# Shaping a nanobody against YjcQ

The target is the YjcQ protein from Lysinibacillus, or possibly one domain of it.

Target sequence: MNKETIEKRKDLRMHLLIHLYEHYFKNKDKARYLRMKTEDIIADSETELAYKYLVDKGFVKNQSTSSITTLIITVDGIDFLESHILN

Starting nanobody (119 residues): QVQLAETGGGLVQPGGARTLSCAASESISDLLAMGWYRQAPGKPRELVAEILITGFQMYGDSLKGRFTISRDNAANTVNLQMNNLAPEDTALYYCNAFKGRGFRLPYYWGQGTQVTVSS

Computed backbone of the complex, before any changes:
């Protein structure tokens, strides 16, 4: 595994987290959850791994079924972005 | 520094179609994401579509199906095919790119191309 692959994975994680941050603050109540077809995510292993990392890290909460993936950024994810990325 | 240039805007009749293209000053295979946002007067800018370097696509609410994003590596462009256009699709459409780089993530924007849908 080379440095370019490691950096691409780090950058992908942060991009997806930023997307969830923006979605959260542009919407209200249940619409703050991002819903996608589970099949679309699992078809792209790097995207699936990126979301799993964010969930395991505590930055994203996942309430998915076999057909629908439902994601929301957590307070920890918000704090991380605002303190380290979006400042 | 990535420079982005949008083309394909203009006037279109309701129900019509239009393809927007975004050319990048460096290889799009080196960009982690490229996509399109739009902004109508007096409204916040919103995501239309984005394609990641992996091929994963994200769309704004209710736009998937009518709008399709794609990469053309040979032309070094990212294209937005818009179908069944309606007056509510009237907006300034901006190309966007994300290159990545640690904690300060550089995003690049084009100047925008106007799409106007009217009879």
């Amino acid at each position: 595994m080379n440095k370019e692959t490691i950096e691409k994975r780090k950058d992908l994680r942060m991009h997806l987290l930023i997307h969830l941050y923006e979605h959260y603050f542009k919407n209200k109540d249940k619409a703050r959850y991002l819903r996608m077809k589970t099949e679309d995510i699992i078809a792209d292993s790097e995207t699936e791994l990126a979301y799993k990392y964010l969930v395991d890290k505590g930055f994203v909460k996942n309430q998915s079924t076999s057909s629908i993936t439902t994601l929301i950024i957590t307070v920890d994810g918000i704090d991380f972005l605002e303190s380290h990325i979006l400042n | 520094q990535v420079q982005l240039a949008e083309t394909g805007g203009g006037l279109v009749q309701p129900g019509g179609a239009r393809t927007l293209s975004c050319a990048a000053s460096e290889s799009i295979s080196d960009l982690l994401a490229m996509g399109w946002y739009r902004q109508a007067p007096g409204k916040p800018r919103e995501l239309v579509a984005e394609i990641l370097i992996t091929g994963f696509q994200m769309y704004g609410d209710s736009l998937k199906g009518r709008f399709t994003i794609s990469r053309d590596n040979a032309a070094n462009t990212v294209n937005l095919q818009m179908n069944n256009l309606a007056p509510e699709d009237t907006a300034l459409y901006y190309c966007n790119a994300f290159k990545g780089r640690g904690f300060r993530l550089p995003y690049y924007w084009g100047q925008g191309t106007q799409v106007t849908v009217s009879s």

The site is largely helical. One stretch of the target presents Asp11, Met14, His15 and His19; another part offers Met36 on a strand, Asp44 in a loop, and the helical Asp40 and Thr47. The nanobody meets them mainly through its binding loops, CDR1, CDR2 and CDR3. Numbering runs sequentially along each chain and follows no antibody scheme.

All structures here are modeled, and every statement about binding is a prediction drawn from them, not a measurement. Each mutant is built from and compared with the reference, the best design up to that point.

## 1. Positions 98 and 101

Changing phenylalanine 98 to methionine and arginine 101 to glycine, both in CDR3, gives a mutant expected to be a weaker binder. In the reference, Phe98 rests against the target's Asp11 and His15, and the backbone of Arg101 hydrogen-bonds to Asp11. The mutant has no reliable placement on the target. Added flexibility may unsettle the loop, but neither replacement can be singled out.

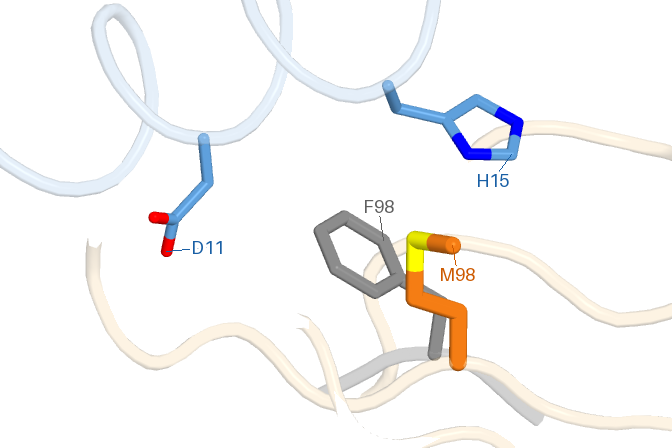
Phenylalanine 98 to methionine near Asp11 and His15, with the old side chain gray, the new one orange and target residues blue. The close-ups each come from a single predicted structure, whose polar contacts are dashed; only those that persist from model to model count as bonds in the text.

## 2. Position 56

With phenylalanine 56 to glutamine in CDR2, we expect a weaker binder. The ring lies against the target's Met36, Asp40, Ile41, Asp44 and Thr47, whereas the mutant's position is uncertain. A polar amide is probably a poor cover for this partly greasy patch.

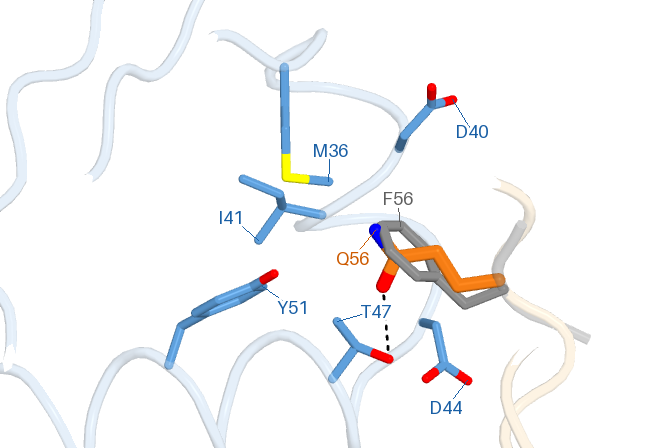
Phenylalanine 56 to glutamine beside the target's Met36, Asp40, Ile41, Asp44 and Thr47.

## 3. Positions 56 and 58

Phenylalanine 56 to leucine, together with methionine 58 to phenylalanine, is expected to make a much stronger binder. Leu56 keeps the target's Met36 and Asp40, trading the other contacts for Tyr51. Where Met58 met only the target's His19, Phe58 also reaches Leu16 and Met36.

Nearby, the binder's Leu32 gains Leu12 and His15, and its Leu52 gains His15. Its Ala33 and Glu50 stop packing against His15, and Thr54 loses its hydrogen bond to Asp44. Moving the ring along CDR2 seems to cover the hydrophobic surface better, though the credit belongs to the pair. This mutant becomes the reference.

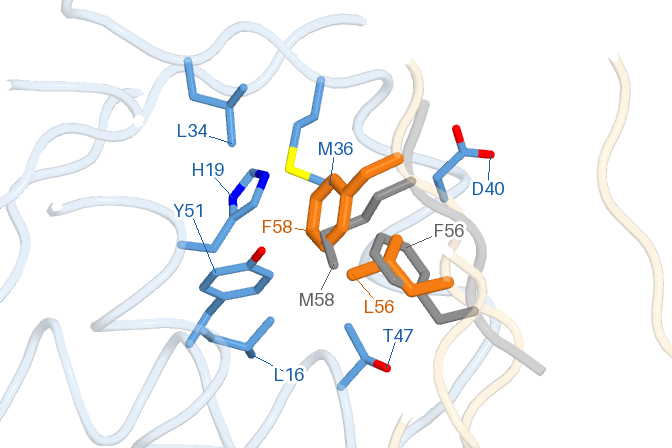
Phenylalanine 56 to leucine and methionine 58 to phenylalanine among the target's Leu16, His19, Met36, Asp40 and Tyr51.

## 4. Position 50

The CDR2 replacement glutamate 50 to histidine is expected to yield a much weaker binder. Glu50 hydrogen-bonds to the target's His15, and with histidine there, no dependable complex emerges. A carboxylate is a good partner for a histidine NH, and a second ring probably cannot reproduce its charge or geometry.

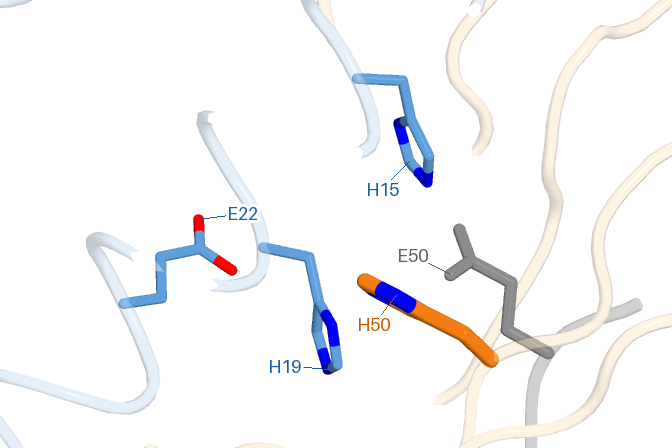
Glutamate 50 to histidine near the target's His15, His19 and Glu22.

## 5. Positions 32 and 56

Here leucine 32 to glutamate in CDR1 accompanies leucine 56 to isoleucine, and a much weaker binder is expected. Leu32 sits against the target's Asp11, Leu12 and His15, and Leu56 against Met36, Asp40 and Tyr51. The mutant cannot be placed with confidence. A negative charge beside Asp11 could be repulsive, but this pair does not separate the two effects.

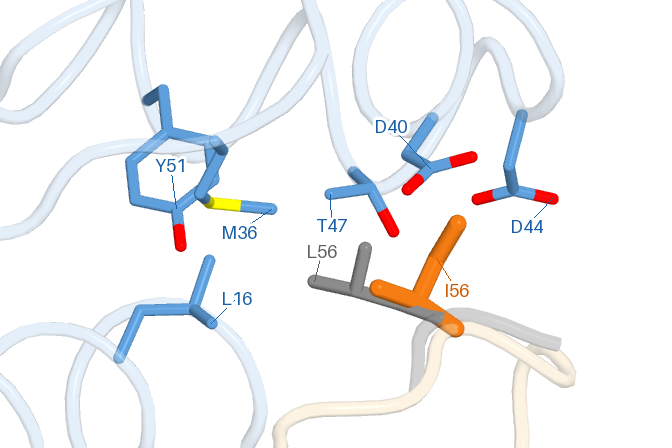
Leucine 56 to isoleucine near the target's Met36, Asp40 and Tyr51.

## 6. Position 56

Leucine 56 to isoleucine, made alone, is expected to produce a much weaker binder. Again the fit against the target's Met36, Asp40 and Tyr51 gives way to an uncertain arrangement. Isoleucine matches leucine in size but branches next to the backbone, so shape appears to matter. This replacement could account for the previous result, leaving the effect of Glu32 unknown.

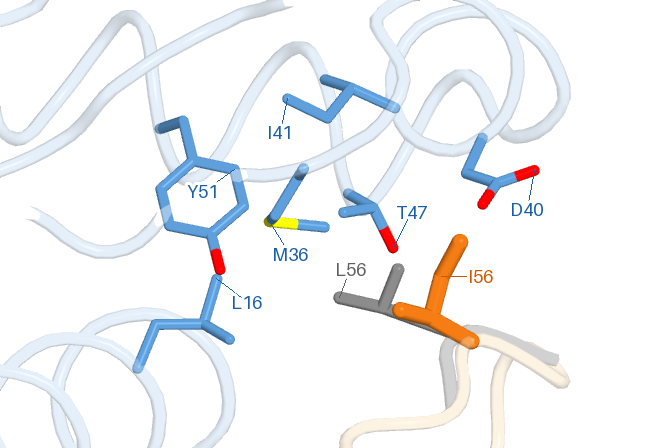
Leucine 56 to isoleucine amid the target's Leu16, Met36, Asp40 and Tyr51.

## 7. Positions 52 and 54

A mutant combining leucine 52 to phenylalanine and threonine 54 to isoleucine is expected to be a far weaker binder. In the reference's CDR2, Leu52 touches the target's His15, while Thr54 lies against Leu12 and Asp44 and hydrogen-bonds to Thr47. No trustworthy binding mode is found for the mutant. Isoleucine lacks threonine's hydroxyl and phenylalanine may crowd His15; either could be responsible.

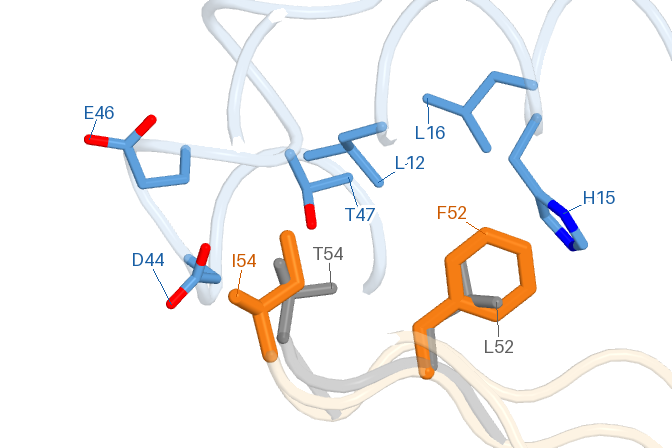
Threonine 54 to isoleucine and leucine 52 to phenylalanine, laid onto the earlier design's pose near the target's Leu12, His15, Asp44 and Thr47.

## 8. Positions 29 and 32

For serine 29 to histidine plus leucine 32 to tyrosine, both in CDR1, the expectation is a much weaker binder. Ser29 only grazes the target's Lys8, while Leu32 fits against Asp11, Leu12 and His15. The mutant's placement is unresolved, perhaps because one or both rings are too bulky so close to the helix.

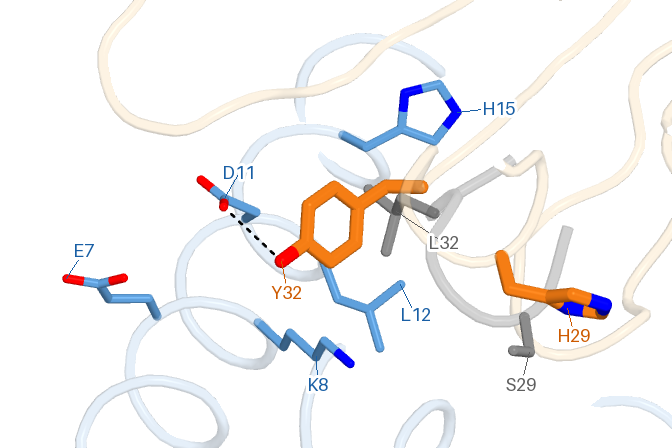
Leucine 32 to tyrosine and serine 29 to histidine beside the target's Lys8, Asp11, Leu12 and His15.

## 9. Position 98

Phenylalanine 98 to valine is expected to give a stronger binder. The ring leaned on the target's His15, which valine hardly reaches. Elsewhere in CDR3, however, Leu105 now meets His15 and Phe103 meets the target's Phe80. A smaller side chain may let its neighbors settle closer. Val98 is carried forward in the new reference.

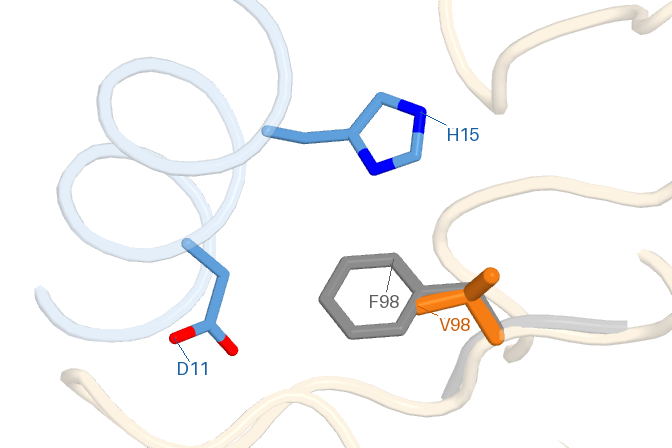
Phenylalanine 98 to valine near the target's Asp11 and His15.

## 10. Position 101

After arginine 101 to serine, the mutant is expected to be about as strong a binder as the reference. Serine keeps the backbone hydrogen bond to the target's Asp11, although the binder's Phe103 leaves Phe80. Since the bond uses the main chain, arginine's charge seems dispensable. The reference keeps Arg101.

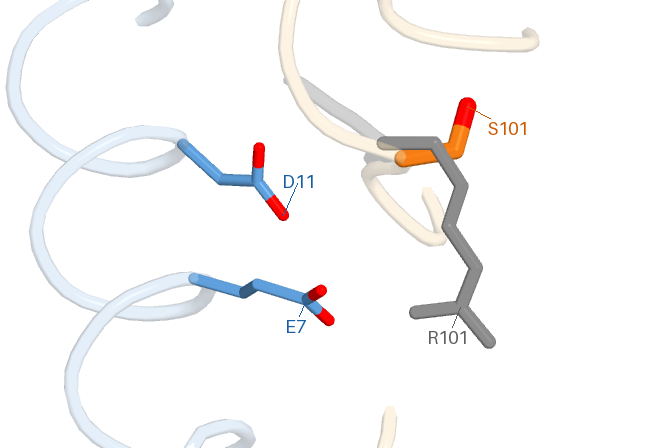
Arginine 101 to serine near the target's Glu7 and Asp11.

## 11. Position 100

We expect a much weaker binder from glycine 100 to leucine in CDR3. Glycine just brushes the target's Asp11; leucine presses against both Lys8 and Asp11, while the binder's Phe103 loses Phe80. More contact need not help: a greasy side chain may suit these charged neighbors poorly, or the loop may need glycine's backbone freedom.

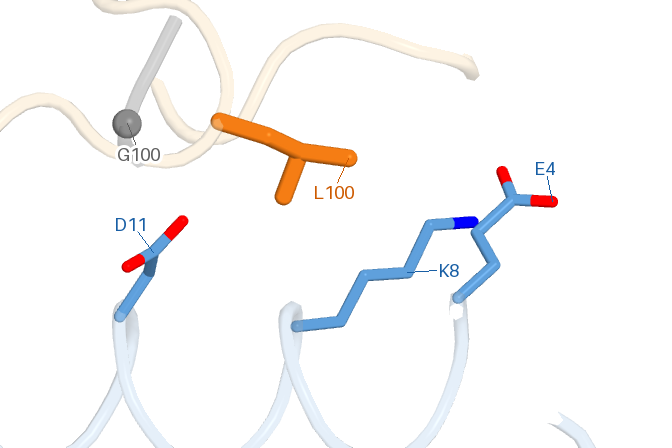
Glycine 100 to leucine beside the target's Glu4, Lys8 and Asp11.

## 12. Positions 54 and 58

Pairing threonine 54 to isoleucine with phenylalanine 58 to isoleucine is expected to leave a far weaker binder. The mutant gives up the hydroxyl that bonds to the target's Thr47 and the ring that spans Leu16, His19 and Met36, and it finds no well-defined position. Both losses are plausible causes.

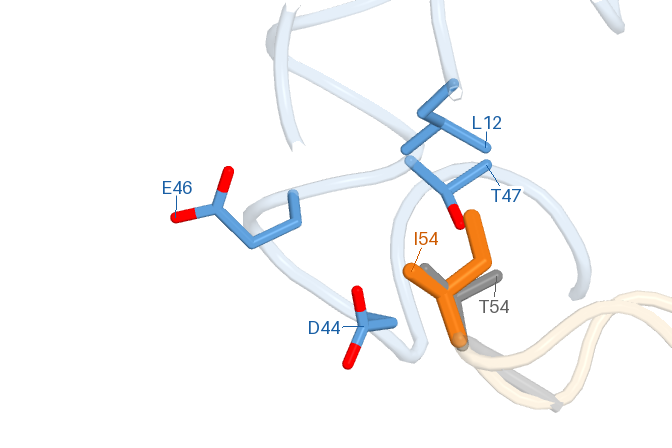
Threonine 54 to isoleucine, laid onto the earlier design's pose near the target's Leu12, Asp44, Glu46 and Thr47.

## 13. Positions 54 and 100

Threonine 54 to serine, alongside glycine 100 to asparagine, is expected to result in a much weaker binder. Its arrangement on the target is uncertain. Serine retains a hydroxyl for the target's Thr47 but lacks the methyl group that may help against Leu12, and asparagine adds bulk beside Asp11. Given mutant 11, losing the glycine might be explanation enough.

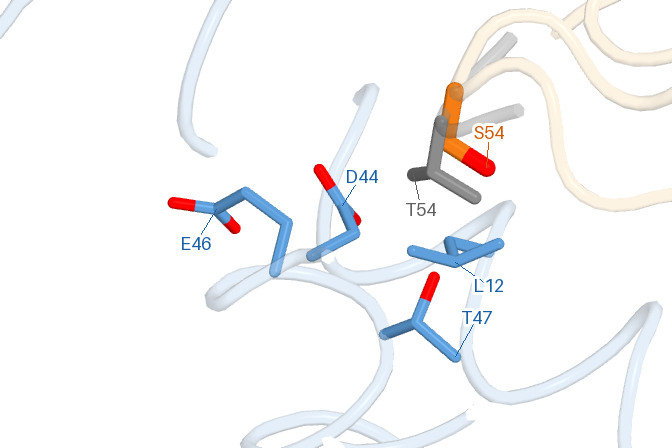
Threonine 54 to serine near the target's Leu12, Asp44 and Thr47.

## 14. Position 56

With leucine 56 to tryptophan, a far weaker binder is expected. Tryptophan keeps the target's Met36 and Asp40 and exchanges Tyr51 for Ile41 and Thr47. The binder's Ala33 regains His15, but Leu52 loses it and Thr54 loses Leu12. The large ring probably finds room at the expense of its CDR2 neighbors.

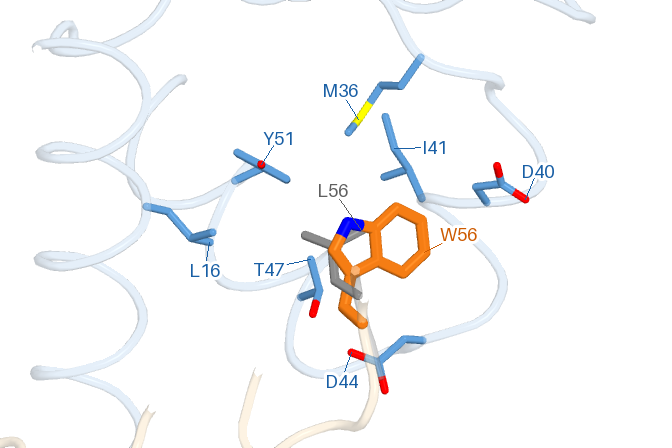
Leucine 56 to tryptophan among the target's Met36, Asp40, Ile41, Thr47 and Tyr51.

## 15. Position 106

Proline 106 to serine in CDR3 is expected to make a stronger binder. Neither residue touches the target consistently. The binder's Val98 now rests on His15, while Leu56 loses Tyr51 and Phe103 loses Phe80. These contacts do not explain the gain, though removing proline may relax the loop. This mutant becomes the reference.

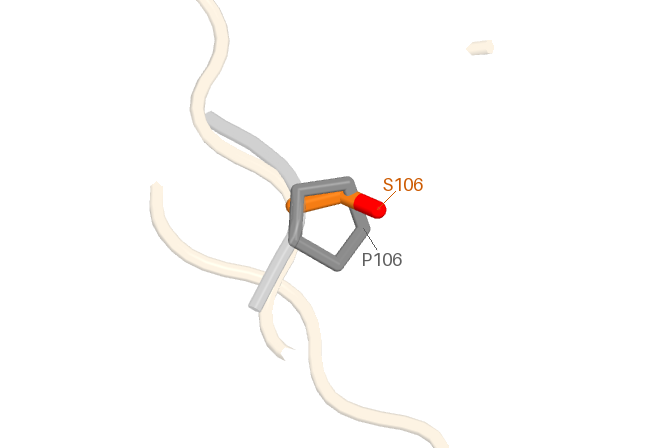
Proline 106 to serine, with no target residue close enough to be drawn.

## 16. Position 100

The mutant with glycine 100 to threonine is expected to be a much weaker binder. Where glycine scarcely met the target's Asp11, threonine contacts it and forms a hydrogen bond, but the backbone bonds from the binder's Arg101 and Gly102 to Asp11 disappear. With leucine also disfavored, the likely lesson is that this loop has little tolerance for a side chain here.

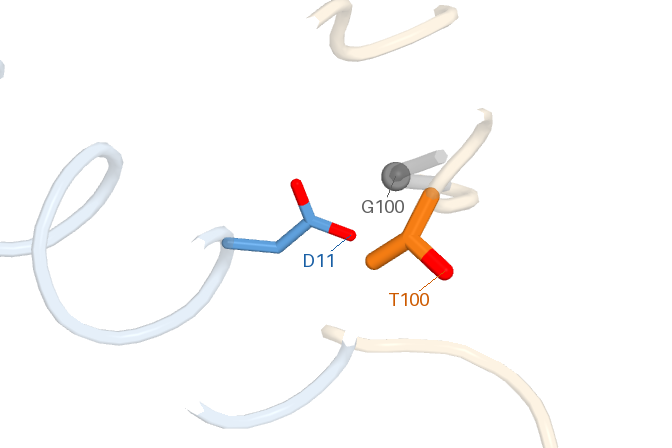
Glycine 100 to threonine beside the target's Asp11.

## 17. Positions 32 and 103

Combining leucine 32 to valine with phenylalanine 103 to glycine gives an expected stronger binder. Val32 keeps the target's Asp11 and His15 but lets go of Leu12. Phe103 only skimmed Lys10, Asp11, Met14 and Ile85, whereas Gly103 makes a backbone hydrogen bond to Asp11.

The binder's Ala33 also gains His15 and its Leu52 gains Leu16, although its Asp30 comes near the like-charged Glu4. Smaller side chains may allow a closer approach, but neither replacement is tested alone. Both are kept.

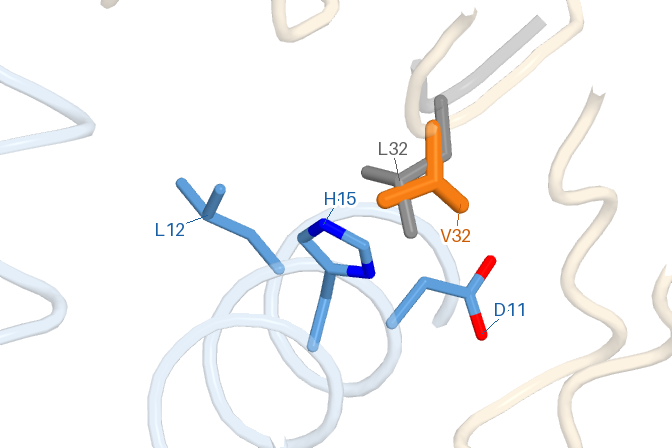
Leucine 32 to valine near the target's Asp11, Leu12 and His15.

## What the target wants

The best design overall is mutant 17, which carries Val32, Leu56, Phe58, Val98, Gly103 and Ser106. Its interface is modeled with confidence, and it is expected to be a much stronger binder than the starting nanobody.

Final sequence: QVQLAETGGGLVQPGGARTLSCAASESISDLVAMGWYRQAPGKPRELVAEILITGLQFYGDSLKGRFTISRDNAANTVNLQMNNLAPEDTALYYCNAVKGRGGRLSYYWGQGTQVTVSS

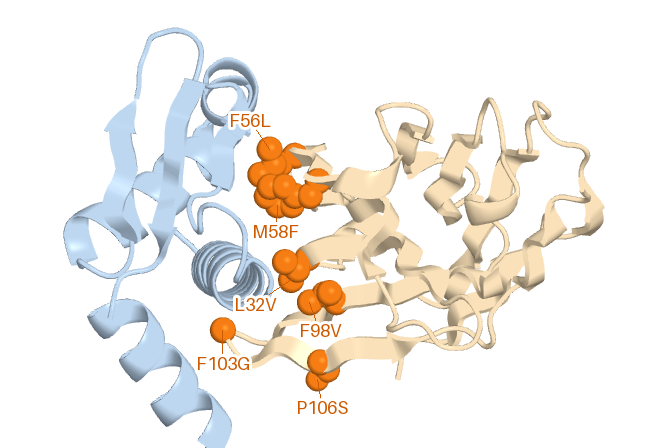
The final complex, with the target pale blue, the binder pale orange and side chains that differ from the start as orange spheres.

At the target's Asp11, the predictions favor backbone hydrogen bonds from binder positions 101 to 103, with glycine kept at 100. Position 101 accepts arginine or serine, and serine is preferred to proline at 106.

At the target's His15, they favor Glu50 as a hydrogen-bond partner, surrounded by small or medium aliphatic side chains: Val32, Ala33, Leu52, Val98 and Leu105.

Across the target's Leu16, His19, Met36 and Asp40, they favor leucine at binder position 56 paired with an aromatic ring at 58. Thr54, which bonds to the target's Thr47, looks worth keeping, although it is never replaced alone.

The predictions argue against histidine at 50, against glutamine, isoleucine or tryptophan at 56, and against adding a side chain at 100. Less certainly, since the evidence comes from paired replacements, they also discourage bulky rings at 29, 32 and 52.